# Editing an antibody against ATP synthase subunit delta

The target was ATP synthase subunit delta from Eubacteriales: MAKLISNIYGDALFEIAKEKDKVDVMLKEASWVLSVFEENKDLCQVLSHPMISKDEKKDVVENIFKGNTDDDILGLLLTILDKGREKNIKDIFEYFISIVKEYKKIGIVYVTTAISLSDERKKEIEKKLIDTTEYESLEMNYNVDKDIIGGMIIRIKDRIVDSSIKNKIDIISKDLHSIQLSK

The starting antibody Fv, with heavy (HC) and light (LC) chains each numbered sequentially: VH: EVQLVESGGGVVQPGGSLRLSCVASGFTSRIYLINWVRQAPGKGLEWVAFVYNVGNQKYYAESVRGRFTISRDDSKNTVFLQMDSLRPEDTAIYYCAKINFSFEDFGHVDDQVHWGQGTLVTVSS VL: QSALTQPASVSGSPGQSITISCTGTTSDGEDYDLLSWYQQHPGKAPKAIIFDDDVRQSGISNRFSGSKFGNTASLTISGLQAEDEADYYCAALTDSDTWLFGGGTKVTVL

Predicted starting complex, target first:
Amino acid sequence: MAKLISNIYGDALFEIAKEKDKVDVMLKEASWVLSVFEENKDLCQVLSHPMISKDEKKDVVENIFKGNTDDDILGLLLTILDKGREKNIKDIFEYFISIVKEYKKIGIVYVTTAISLSDERKKEIEKKLIDTTEYESLEMNYNVDKDIIGGMIIRIKDRIVDSSIKNKIDIISKDLHSIQLSK
Amino acid sequence: EVQLVESGGGVVQPGGSLRLSCVASGFTSRIYLINWVRQAPGKGLEWVAFVYNVGNQKYYAESVRGRFTISRDDSKNTVFLQMDSLRPEDTAIYYCAKINFSFEDFGHVDDQVHWGQGTLVTVSS
Amino acid sequence: QSALTQPASVSGSPGQSITISCTGTTSDGEDYDLLSWYQQHPGKAPKAIIFDDDVRQSGISNRFSGSKFGNTASLTISGLQAEDEADYYCAALTDSDTWLFGGGTKVTVL
């Protein structure tokens, strides 16, 4: 569970993004910033290093992000460093991304199945979820867990289960079992 | 300019209930925390509960969890503390406080910390 | 259990500088956030001096300064004056998103 302080920073950035009509740009750039920290462990180590001054840490952040992100995102990063909250950077940006996606009606969906789904089956699931939810688009995350009960588990947000969604998904699951049994 | 005014204190028997109000005026902050903090006679400050306005997130001290409920009415700029199952150890002056954080480039709002004058709650038989 | 520890009292003569410590006690080495300092004169409501670790409240004399190193924060009062005689409390947000207040420090001006 992300700490409240991380949510506070993410909420502040989101208010600025809405005020300045930069939500789409900031979503894209925040996603890139998060990927930089996830893919570069050396960067996280440098920013957390007790022997490196705040000015040196700021220079590192400016060299990477200045001119490559909106000034408000850079400003947030520099403020985080000033307050010694660099350990929270990933949580802040993850939270910001999640609230922006909800605002834009982009559903983040996790689908767990016993066997890998074909691309055609994935498209069918996505279409049914769009048709039965209030989301305008979906970000689909597929995972295979051969130990699941019932063949398919779908989670969206905290939990969104609709009897029509569940019934349509059960039909797709039955088709998968039918193919297996015929072999 | 920002003012917080508490009301609703009084004398109540153990097991009774009271509802405190904290009326805020002059607020320009979009993101804030409103706390209830109490002070028993001759004692220090003790945190009771807070609400974070975004997402209406609520947090309680263990000593009051399950007995006290914090809530907001944004149309009246008011934060409430519903106190049920009151005990003698709940006797205190109850303050509301806006405890903020700084955003040097974000939320250039009135990030000043503000306290009300307090309202006295006495729980005695 | 998490706690913020302050000395029970600190005294100084007019014109001196004094420092009040506020030390967090958590087994996990967590950093406390949104650390703040409050002044309370007898019979009065608390008044904010420092918030967000080291930010001076508007209207507070620059004789007051705050700092934080790890789980230890300090409030320094330079040029001590008679009106600085009061109780001083630190407070911080924990990793469990709860607030803690220190036990308070009585400052006496000799």

All structures here were modeled, so every binding effect is a prediction rather than a measurement.

Candidate 1. With HC F103→Y + HC D105→Q + LC D52→E + LC D97→I in place, predicted binding stayed level. In CDR-H3, Y103 kept target A12 but lost I8 and Y9, while Q105 settled against G75. LC E52 paired with target K83 but not R85, and I97 traded a hydrogen bond to L4's backbone for contact with M1. The starting design remained the incumbent.

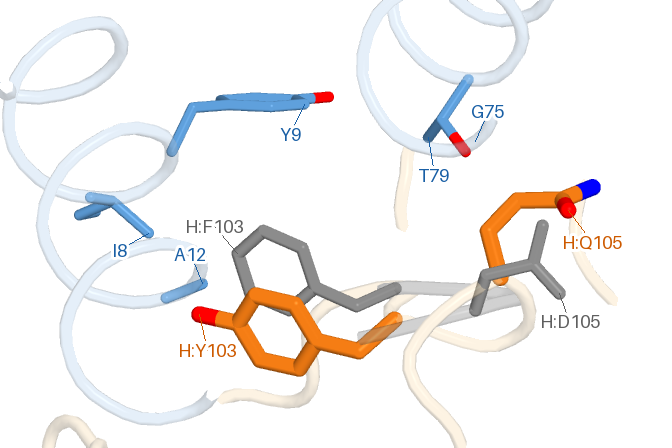
HC F103→Y + HC D105→Q near target I8, Y9, A12 and G75, with old side chains gray, new ones orange and target residues blue. These views use one predicted model apiece and draw its polar contacts as dashes; some don't hold up in repeat predictions, and the text doesn't count them.

Candidate 2. The modeled interaction between the target and the HC F50→L + LC D33→K variant was essentially unaffected. Leucine covered target L4 as phenylalanine had. LC K33, in CDR-L1, still lay against target I5 but lost the salt bridge to R85, suggesting that pairing was dispensable. Neither edit was kept.

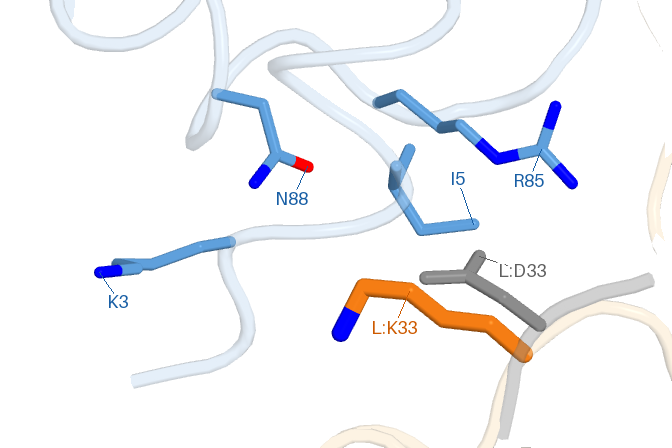
LC D33→K beside target I5 and R85.

Candidate 3. When the binder carried HC G55→R + HC F101→M + HC G107→F + LC D97→N, its predicted affinity rose. Both glycines had offered little contact. Now R55, in CDR-H2, formed a salt bridge with target D11 and a hydrogen bond to Y95, while F107 met hydrophobic A12, I16 and L76. HC M101 reached beyond target I8 to I5 and Y9, and LC N97 stayed against L4 without the backbone hydrogen bond. No edit could be credited alone, and all entered the new incumbent.

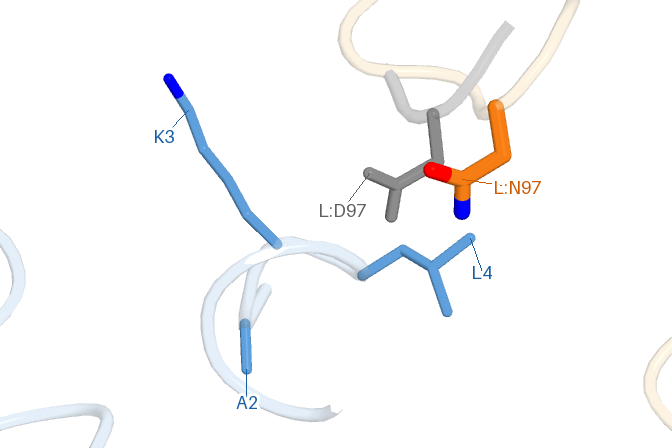
LC D97→N beside target A2, K3 and L4.

Candidate 4. With HC F103→I + HC F107→S, computed binding held steady. I103 kept target I8 and A12 but lost Y9, and the small, polar S107 let go of the target. HC F106 moved onto target A12 and L13, perhaps compensating. The incumbent stayed.

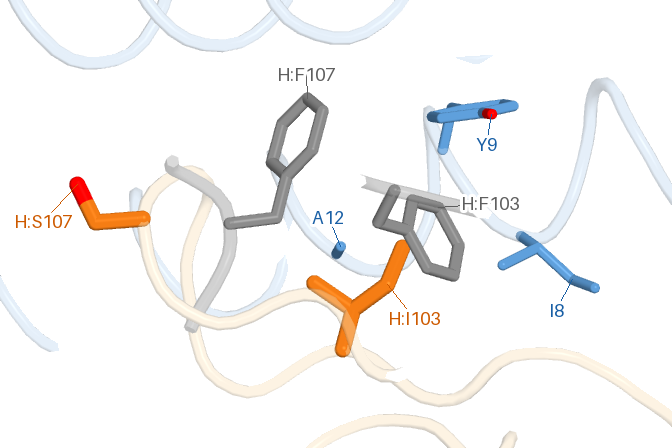
HC F103→I + HC F107→S near target I8, Y9 and A12, with the old binder laid onto the new pose.

Candidate 5. The predicted interaction with the HC Y52→T + LC D52→E variant was about the same. The CDR-H2 tyrosine had covered target L4, I8 and D11 and hydrogen-bonded to D11; threonine kept only L4. LC E52 preserved the salt bridges to target K83 and R85. A new one between HC D105 and target K20 may have offset the losses. Neither edit was adopted.

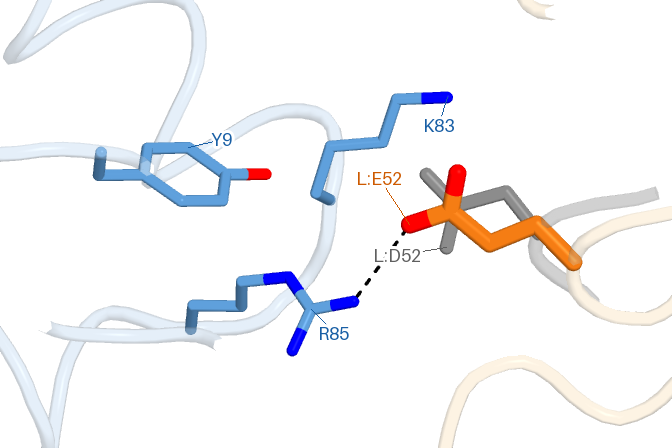
LC D52→E beside target K83 and R85.

Candidate 6. Given LC D33→Y + LC D52→W, the binder's expected affinity held steady. Both acids surrendered their salt bridges, but Y33 rested against target I5 and R85, and W52 against Y9 and K83. Rings can lie along the stems of basic side chains, which may have made up the difference. The incumbent stood.

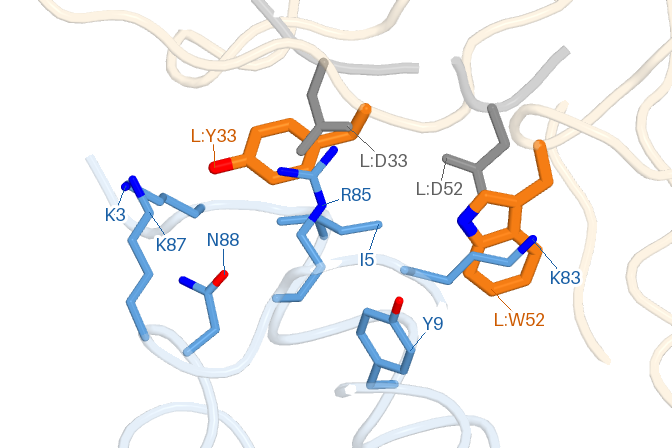
LC D52→W + LC D33→Y near target I5, Y9, K83 and R85.

Candidate 7. With HC Y52→W + LC D33→S in place, modeled binding stayed level. Tryptophan, another aromatic hydrogen-bond donor, reproduced tyrosine's contacts with target L4, I8 and D11. LC S33 lost target R85 and only grazed I5. Both edits were set aside.

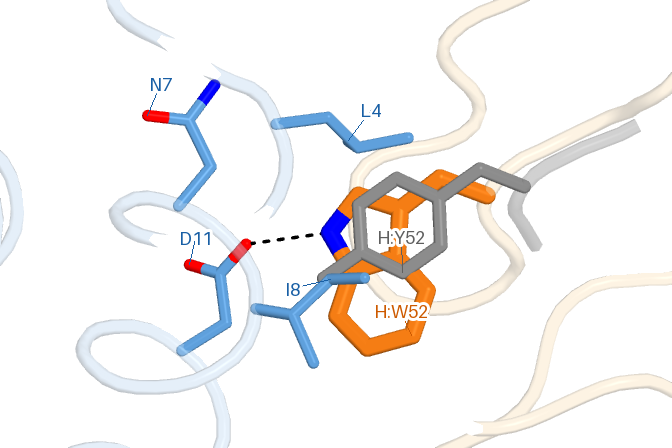
HC Y52→W among target L4, I8 and D11.

Candidate 8. The computed interaction between the target and the HC Y52→A + HC F103→W variant suffered. W103 kept phenylalanine's contacts with target I8, Y9 and A12. A52, however, no longer reached the target, and nearby HC R55 lost its salt bridge to D11, making alanine the likelier culprit. The incumbent stayed.

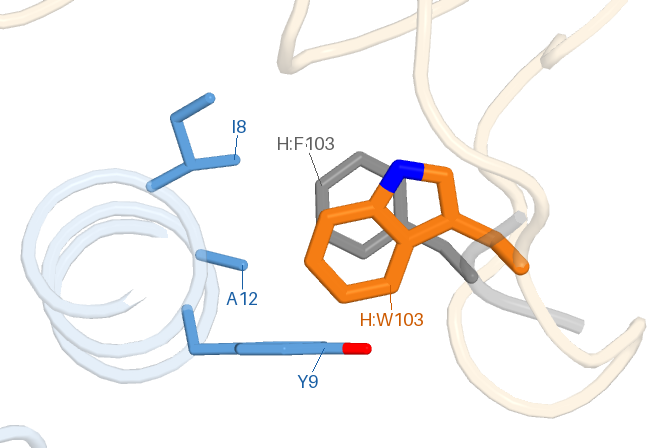
HC F103→W beside target I8, Y9 and A12.

Candidate 9. When the binder carried HC Y52→N + HC V54→I + LC D54→K + LC V55→M, its predicted affinity fell sharply. HC N52 merely brushed target D11, though I54 added E15 to its D11 contact. In CDR-L2, K54 replaced an acid paired with target K83 by a like charge, and neither it nor M55 held a contact. Weakening both regions at once may explain the large drop. All were discarded.

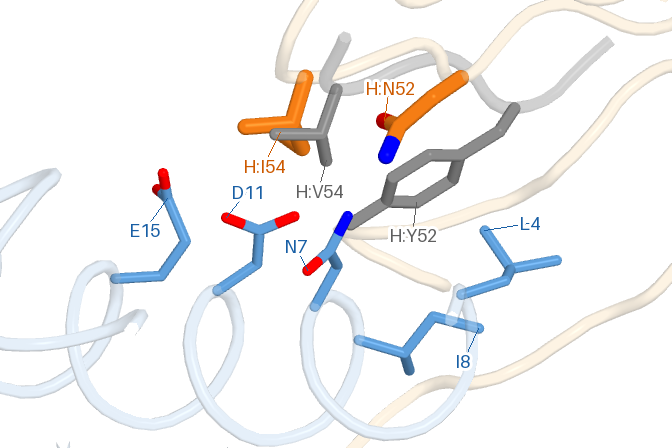
HC Y52→N + HC V54→I near target L4, I8, D11 and E15.

Candidate 10. With HC L33→V + HC Y52→A, predicted binding fell. The shorter V33, in CDR-H1, lost target I8, and A52 again made no lasting contact. New hydrogen bonds from HC Q57 to target N7 and D11 apparently could not replace the lost coverage of that helix. The incumbent was retained.

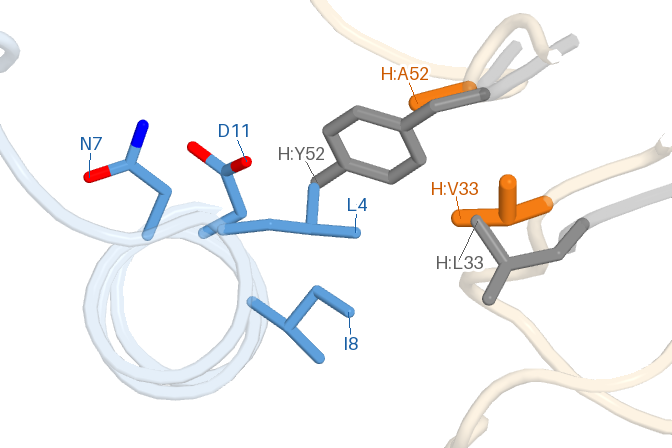
HC Y52→A + HC L33→V near target L4, N7, I8 and D11.

Candidate 11. The modeled interaction between the target and the HC I34→T + HC M101→F variant benefited. Position 34 had no lasting target contact either way, and the restored F101 met only I8, giving up I5 and Y9, so these contacts did not explain the gain. Elsewhere, LC D31 formed a salt bridge with target K87 and LC D95 reached K3. This became the incumbent.

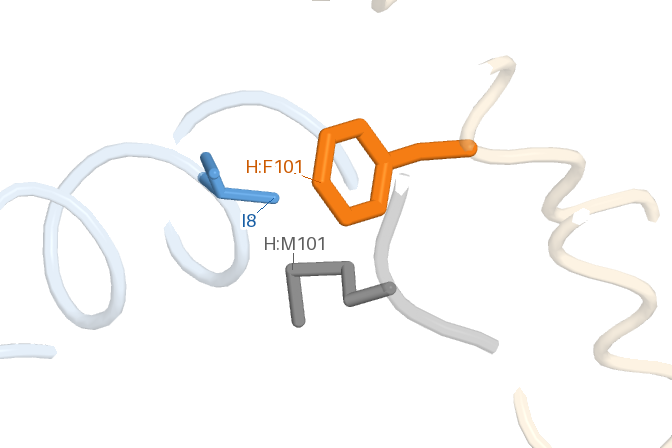
HC M101→F beside target I8, with the old binder laid onto the new pose.

Candidate 12. Carrying HC R30→K + HC F101→H + LC D31→A + LC D52→N, the binder kept about the same predicted affinity. K30 preserved the salt bridge to target E19, while H101 only skimmed I8 and A12. The LC lost its salt bridges at positions 31, 52 and 54, though N52 still hydrogen-bonded to target K83's backbone. New HC contacts with target E15 and I16 may have compensated. Nothing was carried forward.

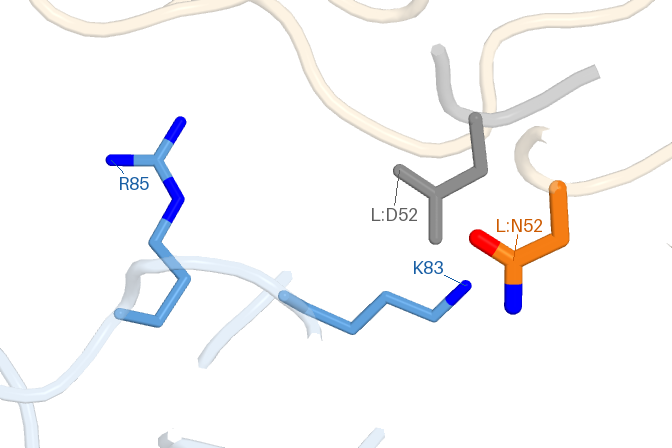
LC D52→N beside target K83 and R85.

Candidate 13. With HC Y59→G + HC E104→D + HC D105→E + HC F106→Y in place, computed binding stayed level. Position 59 remained out of contact, the swapped acids stayed at the fringe near target I16, and Y106 went from glancing contacts to resting on D71. These positions seemed peripheral in the incumbent, which stayed.

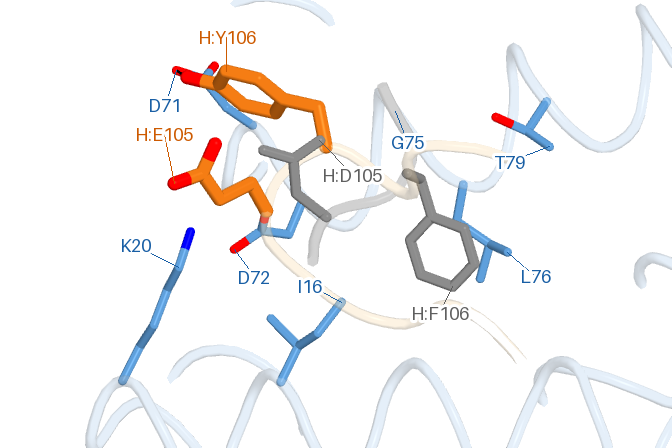
HC F106→Y + HC D105→E near target I16, K20, D71 and D72.

Candidate 14. The predicted interaction with the HC L33→I + HC Y52→F + HC F103→L + LC D33→G variant suffered. HC I33 loosened from target L4, F52 kept L4 and I8 but lacked the hydroxyl to bond with D11, and L103 left I8 and Y9 for I16. LC G33 lost target R85, and LC salt bridges to K83 and K87 also broke. No single cause stood out, and the edits were dropped.

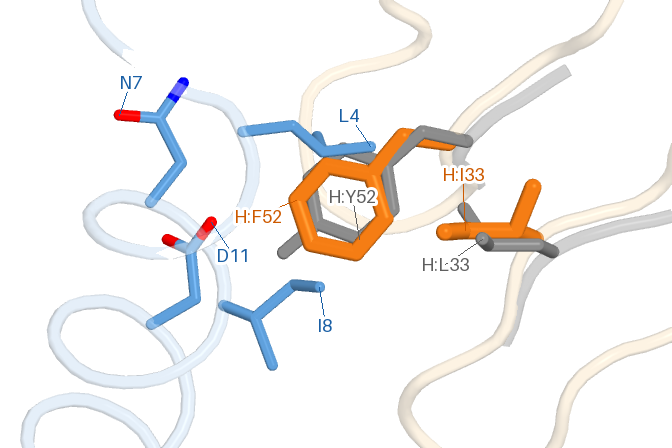
HC Y52→F + HC L33→I near target L4, I8 and D11.

Candidate 15. When the binder carried HC R30→K + HC F101→L + HC F107→L + LC D95→Y, its expected affinity held steady. K30 again paired with target E19, and L101 kept the hydrophobic contact with I8. L107 slipped off target G75, while LC Y95 stayed against K3 without the salt bridge. The incumbent remained.

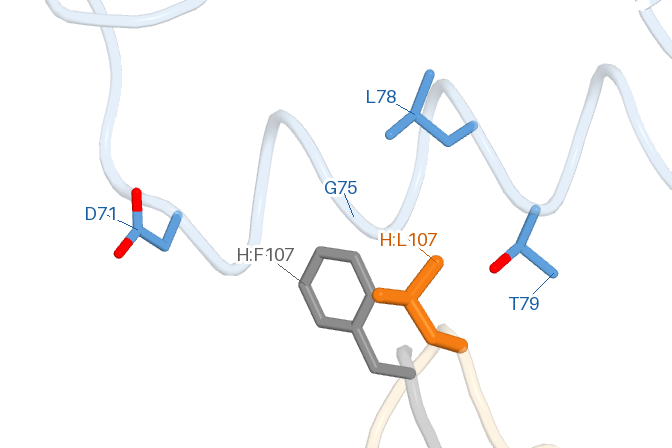
HC F107→L near target G75 and T79.

Candidate 16. With HC F107→G + LC N97→R, modeled binding was little changed. G107 exchanged contact with target G75 for a backbone hydrogen bond to T79, again suggesting the ring was optional. In CDR-L3, R97 stayed against target L4 and bonded to the backbone of A2, though no longer to that of L4. Neither edit was kept.

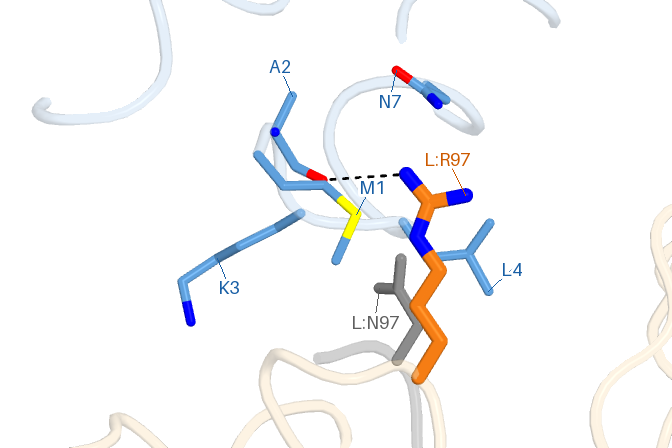
LC N97→R beside target A2, K3 and L4.

The best design overall was candidate 11, predicted to bind better than the start through HC I34→T + HC G55→R + HC G107→F + LC D97→N: VH: EVQLVESGGGVVQPGGSLRLSCVASGFTSRIYLTNWVRQAPGKGLEWVAFVYNVRNQKYYAESVRGRFTISRDDSKNTVFLQMDSLRPEDTAIYYCAKINFSFEDFFHVDDQVHWGQGTLVTVSS VL: QSALTQPASVSGSPGQSITISCTGTTSDGEDYDLLSWYQQHPGKAPKAIIFDDDVRQSGISNRFSGSKFGNTASLTISGLQAEDEADYYCAALTDSNTWLFGGGTKVTVL

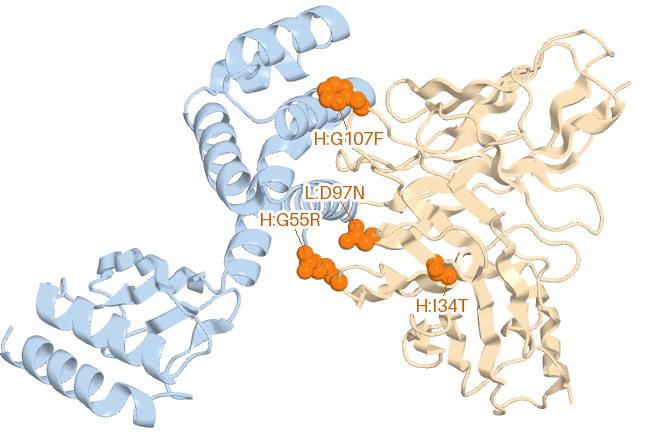
The final complex, with the target pale blue, the binder pale orange and side chains that differ from the start as orange spheres.

The predictions favored hydrophobic coverage of the target's first helix: L4 by HC L33, F50 and Y52 and LC L93, I5 by LC L34, and I8, Y9 and A12 by HC F103, with F101 also on I8. At HC 52, an aromatic able to hydrogen-bond to target D11, tyrosine or tryptophan, looked safest. Threonine was tolerated in one combination, but every candidate with alanine, asparagine or phenylalanine there fared worse, always alongside other edits.

Around that core, the models favored complementary charges: basic HC 55 and 30 facing target D11 and E19, and acidic LC 31, 33, 52, 54 and 95 facing K3, K83, R85 and K87. Several of these acids proved replaceable, as did HC F107. The changes the predictions argued against were stripping HC 52 down to alanine and, less certainly, placing a positive charge at LC 54 opposite target K83.